Tuning a nanobody against a CdiI immunity protein

The target is a CdiI immunity protein domain-containing protein from Corallococcus, and the sequence used may be a single domain of it. The site is mostly helical, mixing nonpolar side chains with charged ones, many of them acidic.

Target sequence: MSGLPPDDVLADYLAQELRPDANRAQGMLNVLASLRQGRRERWDVTGETWSLELNRARASIHSEVAIPGRSQDLPLEEFEDAIRSWLEFMELSRAH

Starting nanobody: EVQLVESGGGLVQAGGSLRLSCVASGIISYLHPNAWYRQPPGNERDWVATILFSIAEYADSVKGRFTVSRDNAKNTLYLQMNSLEPEDTATYYCWDRRRDIWGQGTLVTVSS

Computed backbone of the complex, before any changes:
């Protein structure tokens, strides 16, 4: 299986929580670094719209508002790639 | 070594449509950006559109007329161009951000 589900939870999460503010994305990268380095074992946050559960192996994203429930689970490395790509995407869009 | 090959360019009347394709010889990752740029004759290369995940952004000059998409199973990026204007005349290039590589380009000429 090479693609994501039609319901693109990852894209929605990033657009809604990490909007065009690079500081939020950088903050998440700092959290991911702490997990990779073993300074923490997990990092969980429950927001009004989205919750995120991170451990050293995986990221789990859950909608707090969608009916039926929407969630996505992916390797932590892929989640980190997505965050970095989101930063690049914002920079590419901003430059024009 | 991955290569990108654009196709679908040609001569079209103003108001017409074209669909450009960009086929990669390797994997186009859903997790990394891909983009279209264009270079009008005698001018610098301009950004047209970027796609990441299922999200696309467009230059103001093409919003509402152009649509970028990709089929990751086919390693192909598309640009649907509608309501073409003479100002859209350019060589169109696809770009793979992950590898920082460009295709050779496909020429689009829009006549009055």

Residues are numbered sequentially along each chain, without an antibody numbering scheme. Every structure here is a prediction, and every outcome is computed from those predictions, not measured.

At the start, the nanobody's CDR2 covers a nonpolar patch that includes the target's Leu10, Ala11, Trp86 and Phe89. CDR1 reaches the target's Asp8, Glu78 and Ser85, and CDR3 meets its Glu88 and Leu92. Each step makes one swap in the nanobody and compares it with the reference, the best design so far.

The first swap is Y30F in CDR1, and the modelled interface deteriorates sharply. Tyr30 hydrogen-bonds to the target's Asp8, whereas phenylalanine, lacking the hydroxyl, finds no lasting contact. The nanobody's Ser54 also loses its hydrogen bond to Asp8, so two polar links go with nothing in return.

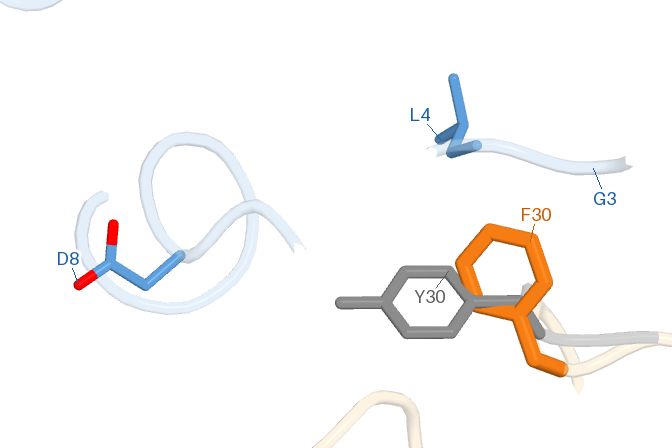
Y30F beside the target's Gly3, Leu4 and Asp8, with the old side chain in gray, the new one in orange and target residues in blue. The close-ups each come from a single predicted structure, whose polar contacts are dashed; the text counts only contacts that most of the models share.

With F53Q in CDR2, the modelled interface deteriorates greatly. Phe53 rests against the target's Leu10, Ala11, Leu14 and Ala82, but with glutamine the nanobody cannot be placed reliably. A polar amide probably suits this greasy patch poorly.

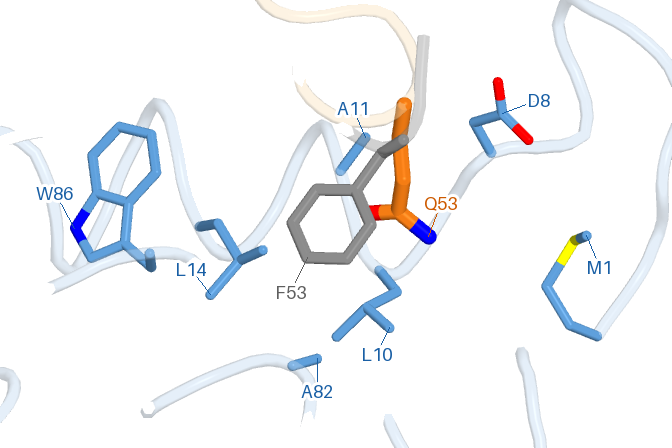
F53Q among the target's Leu10, Ala11, Leu14, Ala82 and Trp86.

I55W, also in CDR2, brings a steep deterioration in the model. Ile55 fits against the target's Ala11, Trp86 and Phe89, while the tryptophan variant yields no trustworthy binding arrangement. Both side chains are hydrophobic, so bulk is the likelier problem.

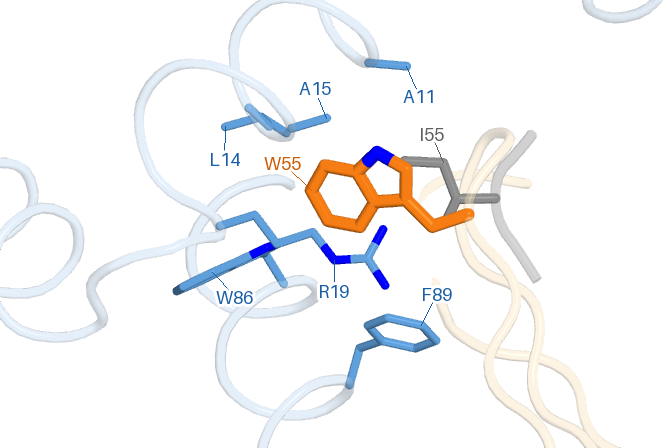
I55W near the target's Ala11, Leu14, Trp86 and Phe89.

The next step tries Y30V, and the modelled interface deteriorates. Valine cannot make the tyrosine's hydrogen bond and only grazes the target's Asp7. In the nanobody, Ser54 loses its bond to the target's Asp8 and Leu31 leaves Glu78, although Pro33 gains Leu92. A nonpolar residue seems to offer little to this acidic edge.

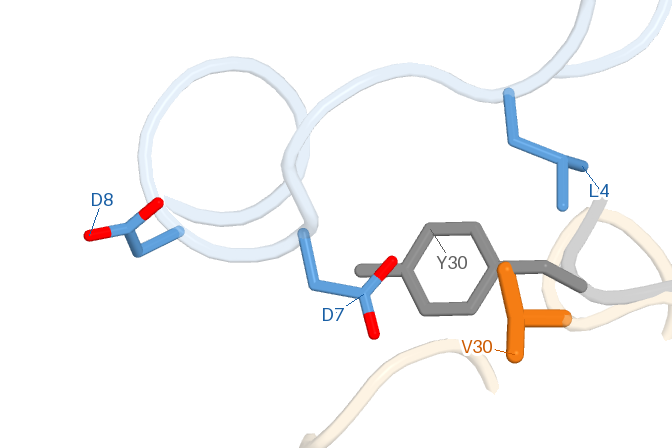
Y30V with the target's Leu4, Asp7 and Asp8.

After L52F in CDR2, the modelled interface is much poorer. Leu52 nestles against the target's Ser85, Trp86 and Phe89, but with phenylalanine the docking becomes uncertain. The rigid ring may be too large for that space.

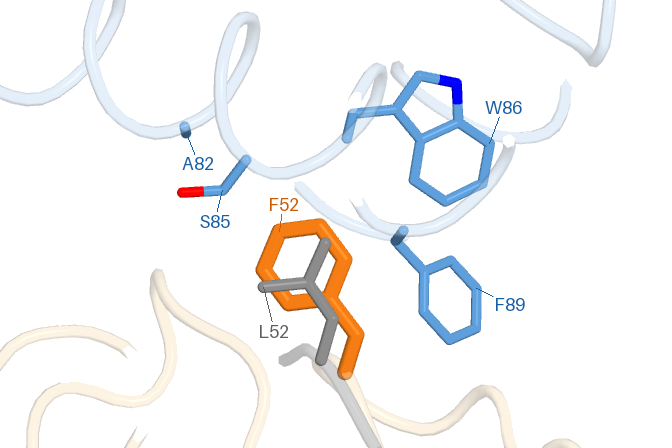
L52F facing the target's Ala82, Ser85, Trp86 and Phe89.

Y30R follows, and the modelled interface improves. In place of the tyrosine's bond to the target's Asp8, arginine lies along Asp7 and forms salt bridges with both Asp7 and Glu78. Its long, positive side chain plausibly suits these carboxylates. The nanobody's Ser54 again loses its bond to Asp8, but its His32 gains one to the target's Asp81. This design becomes the reference.

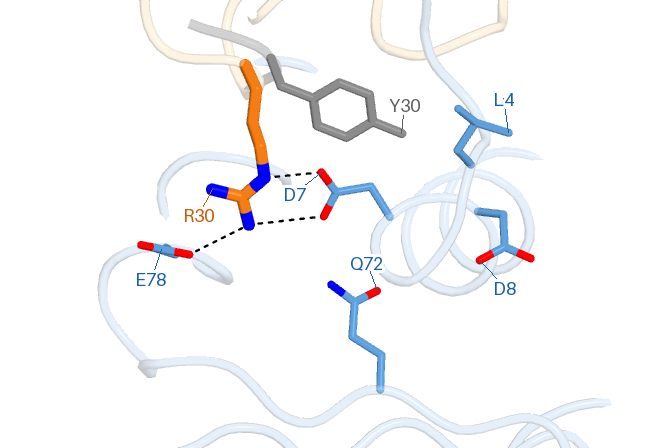
Y30R with the target's Asp7, Asp8, Gln72 and Glu78.

P33Y in CDR1 makes the modelled interface deteriorate severely. Pro33 touches the target's Ser85, and tyrosine adds Phe89, but the nanobody shifts. Its Leu31 loses contact with the target's Glu78 and a backbone hydrogen bond to Ser85, and its His32 parts from Asp81. The large ring appears to gain its contact by displacing the loop.

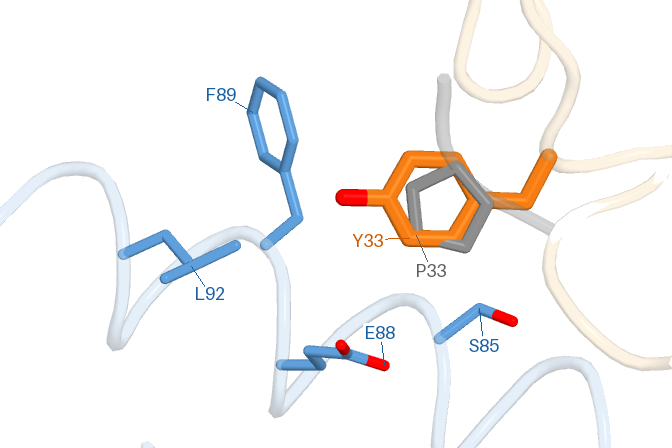
P33Y near the target's Ser85, Glu88, Phe89 and Leu92.

L31Q, in the same loop, leaves the modelled interface about level. Leu31 leans on the target's Glu78, while glutamine hydrogen-bonds to that residue's backbone and to Asp81, touches Ala82 and keeps the backbone bond to Ser85. The nanobody's Arg30, however, trades its two salt bridges for one with the target's Asp8, while its Glu57 pairs with Arg19. Gains and losses seem to cancel, and the reference keeps leucine.

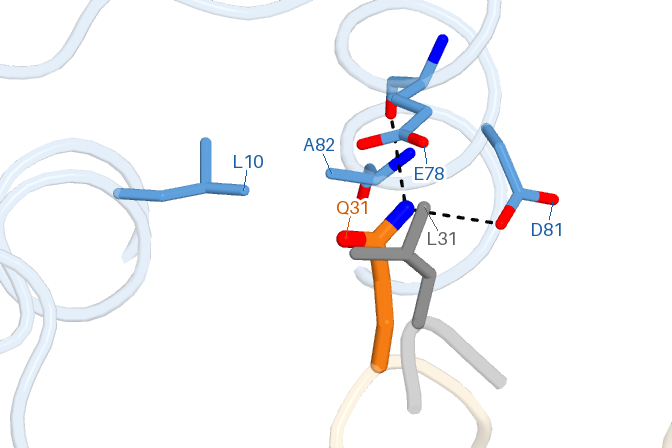
L31Q with the target's Leu10, Glu78, Asp81 and Ala82.

S54M in CDR2 makes little difference to the modelled interface. Ser54 now only brushes the target's Ser2 and Gly3, and methionine reaches Asp8 and Ala11. The added contact brings no clear benefit, so serine stays.

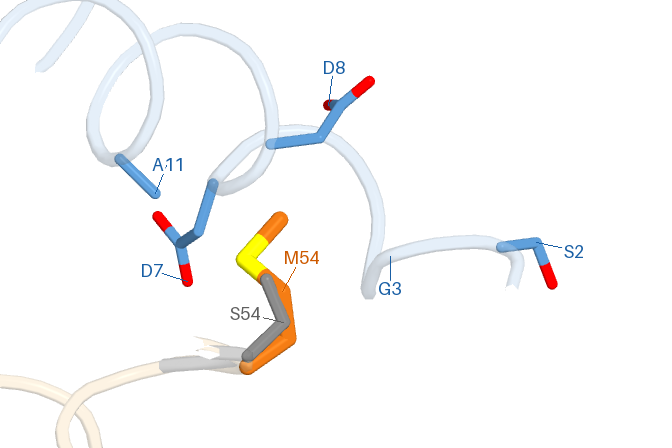
S54M beside the target's Ser2, Gly3, Asp8 and Ala11.

When A56F is made in CDR2, the modelled interface deteriorates. Ala56 sits at the margin of the target's Phe89, and the larger ring finds no consistent partner. The nanobody's Phe53 exchanges the target's Asp7 for Ala82, and its Glu57 gains a bond to Ser93. These changes do not clearly explain the decline.

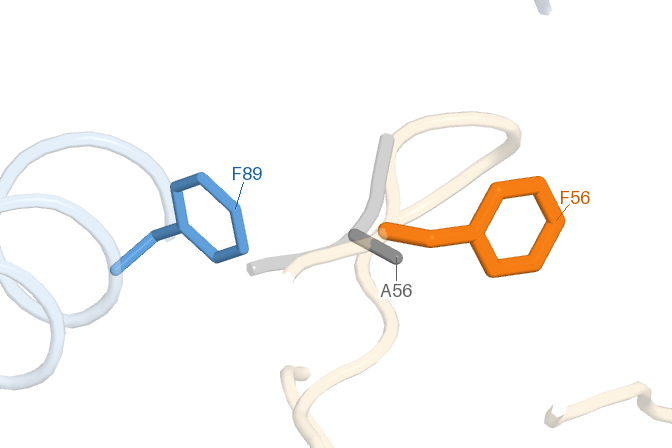
A56F with the target's Phe89.

The modelled interface also deteriorates with T50M in CDR2. Thr50 touches the target's Phe89, and methionine extends to Leu92 and Ser93 as well. Yet the nanobody's His32, Pro33 and Arg97 lose their respective contacts with the target's Asp81, Ser85 and Leu92. The longer side chain may prop the surfaces apart.

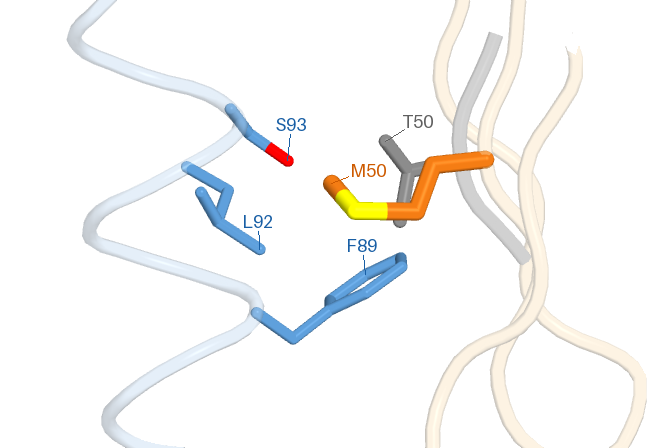
T50M against the target's Phe89, Leu92 and Ser93.

L31P causes a large deterioration in the model. Proline retains the backbone bond to the target's Ser85 but gives up leucine's contact with Glu78. The nanobody's Arg30 loses its bridge to Glu78, and its His32 the bond to Asp81, despite extra contacts at Pro33. Since glutamine is tolerated here, proline's constrained backbone may be distorting CDR1.

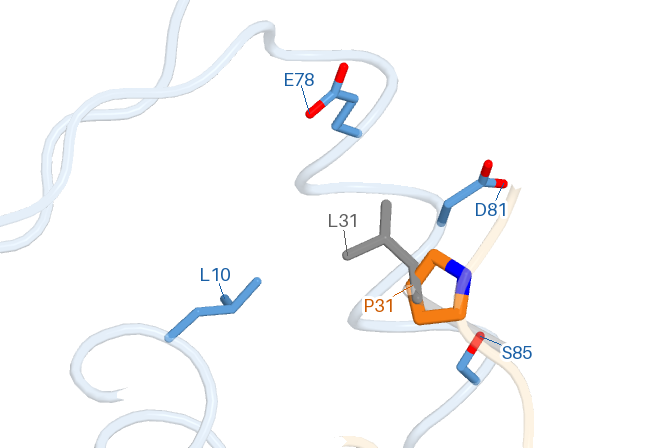
L31P with the target's Leu10, Glu78, Asp81 and Ser85.

With F53L, the modelled interface improves. Leucine keeps the phenylalanine's contacts with the target's Asp7, Leu10 and Ala11, drops Leu14 and adds a backbone hydrogen bond to Ser2. The nanobody's Glu57 gains a salt bridge with the target's Arg19, while its His32 loses the bond to Asp81. Taken with the glutamine result, this suggests that the position needs a hydrophobic side chain but not a ring. Leu53 joins Arg30 in the reference.

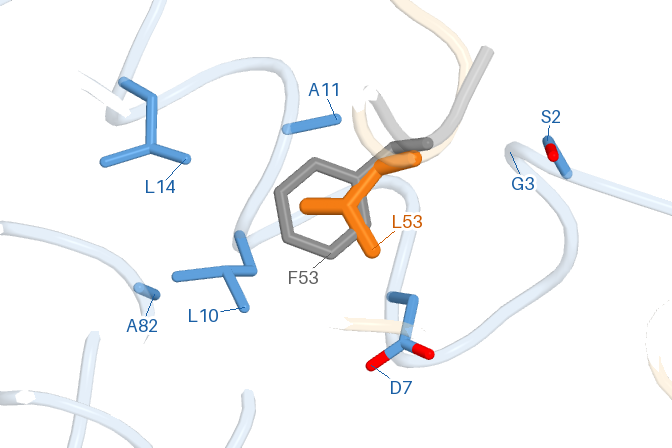
F53L among the target's Ser2, Asp7, Leu10, Ala11 and Leu14.

R98K in CDR3 leads to a poorer modelled interface. In the reference, Arg98 forms salt bridges with the target's Asp81 and Glu88 and a hydrogen bond to Ser85. Lysine sustains none of them, and the neighboring Arg97 loses the target's Glu91 and Leu92. The charge is unchanged, so arginine's broad guanidinium group, able to bond in several directions, probably matters.

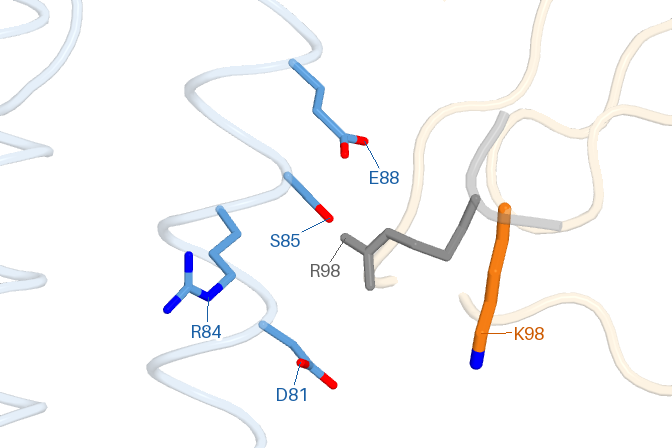
R98K facing the target's Asp81, Arg84, Ser85 and Glu88.

The swap P33V improves the modelled interface. Valine keeps the proline's contact with the target's Ser85 and adds Phe89. The nanobody's Glu57 now hydrogen-bonds to the target's Ser93, and its Arg98 to the backbone of Asp81, although Arg97 leaves Leu92. Tyrosine touches the same two residues as valine, so the advantage likely lies in a compact shape that spares the surrounding contacts. Val33 is carried into the reference.

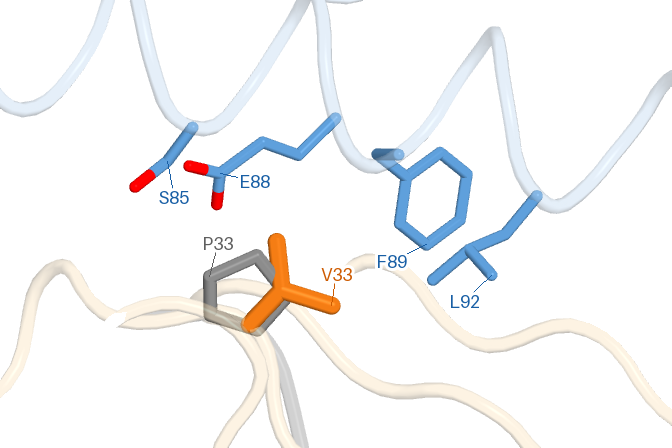
P33V near the target's Ser85, Glu88, Phe89 and Leu92.

On making R30K, the modelled interface deteriorates. Lysine preserves the arginine's contact and salt bridge with the target's Asp7 but misses Glu78, and the nanobody's Arg98 loses its bond to the Asp81 backbone. Lysine seems less able to span both acids.

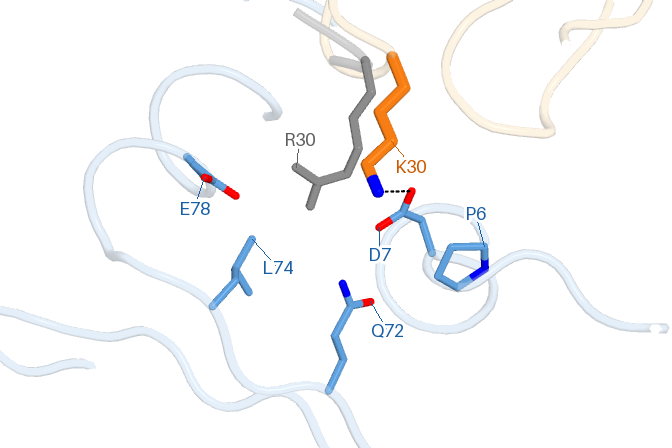
R30K with the target's Pro6, Asp7, Leu74 and Glu78.

R30E likewise makes the modelled interface deteriorate. Both of the arginine's salt bridges vanish and glutamate holds no stable contact, as expected for a negative charge near the target's Asp7 and Glu78. The nanobody's Leu53, Arg97 and Arg98 each lose an interaction too.

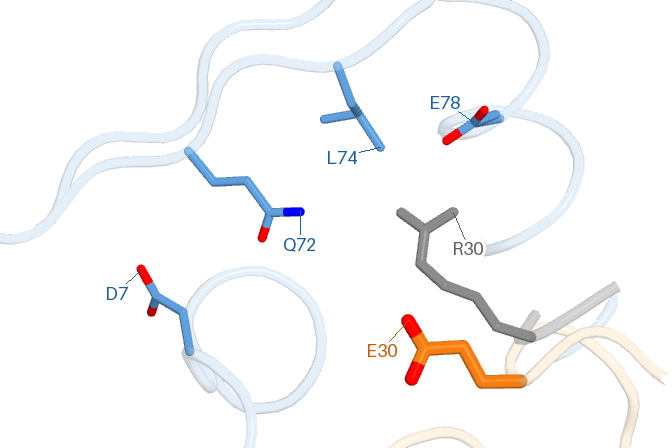
R30E with the target's Asp7, Gln72, Leu74 and Glu78.

The best design overall carries Y30R, P33V and F53L. Its interface is predicted with confidence and is greatly improved over the starting model.

Final nanobody: EVQLVESGGGLVQAGGSLRLSCVASGIISRLHVNAWYRQPPGNERDWVATILLSIAEYADSVKGRFTVSRDNAKNTLYLQMNSLEPEDTATYYCWDRRRDIWGQGTLVTVSS

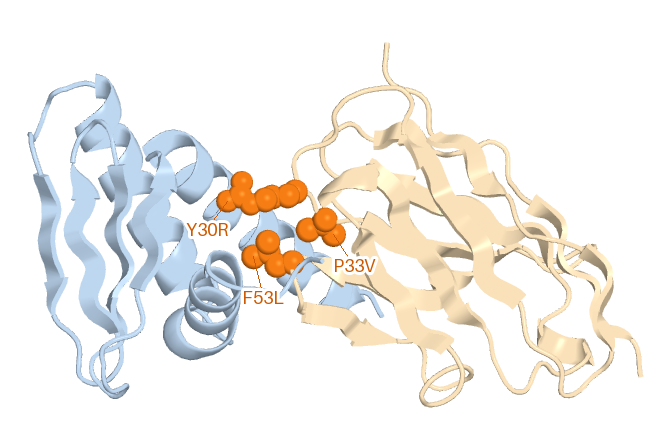
The final complex, with the target in pale blue, the nanobody in pale orange and the side chains that differ from the start as orange spheres.

For this target, the predictions favor a closely fitted hydrophobic center with arginines at its acidic edges. The nanobody's Leu52, Leu53 and Ile55 cover the target's Leu10, Ala11, Trp86 and Phe89, with compact Val33 and Thr50 also meeting Phe89. Arg30 bridges the target's Asp7 and Glu78, and Arg98 bridges Asp81 and Glu88, with lysine an inferior substitute at both. Support comes from the nanobody's Leu31 backbone at the target's Ser85, its Trp95 at Leu92 and its Arg97 at Glu88 and Glu91.

The predictions disfavor large aromatic rings at nanobody positions 33, 52, 55 and 56, methionine at 50, glutamine at 53, proline at 31, and nonpolar or acidic residues at 30. Extra contact alone is a poor guide, since a side chain that reaches more of the target can cost its neighbors their hold.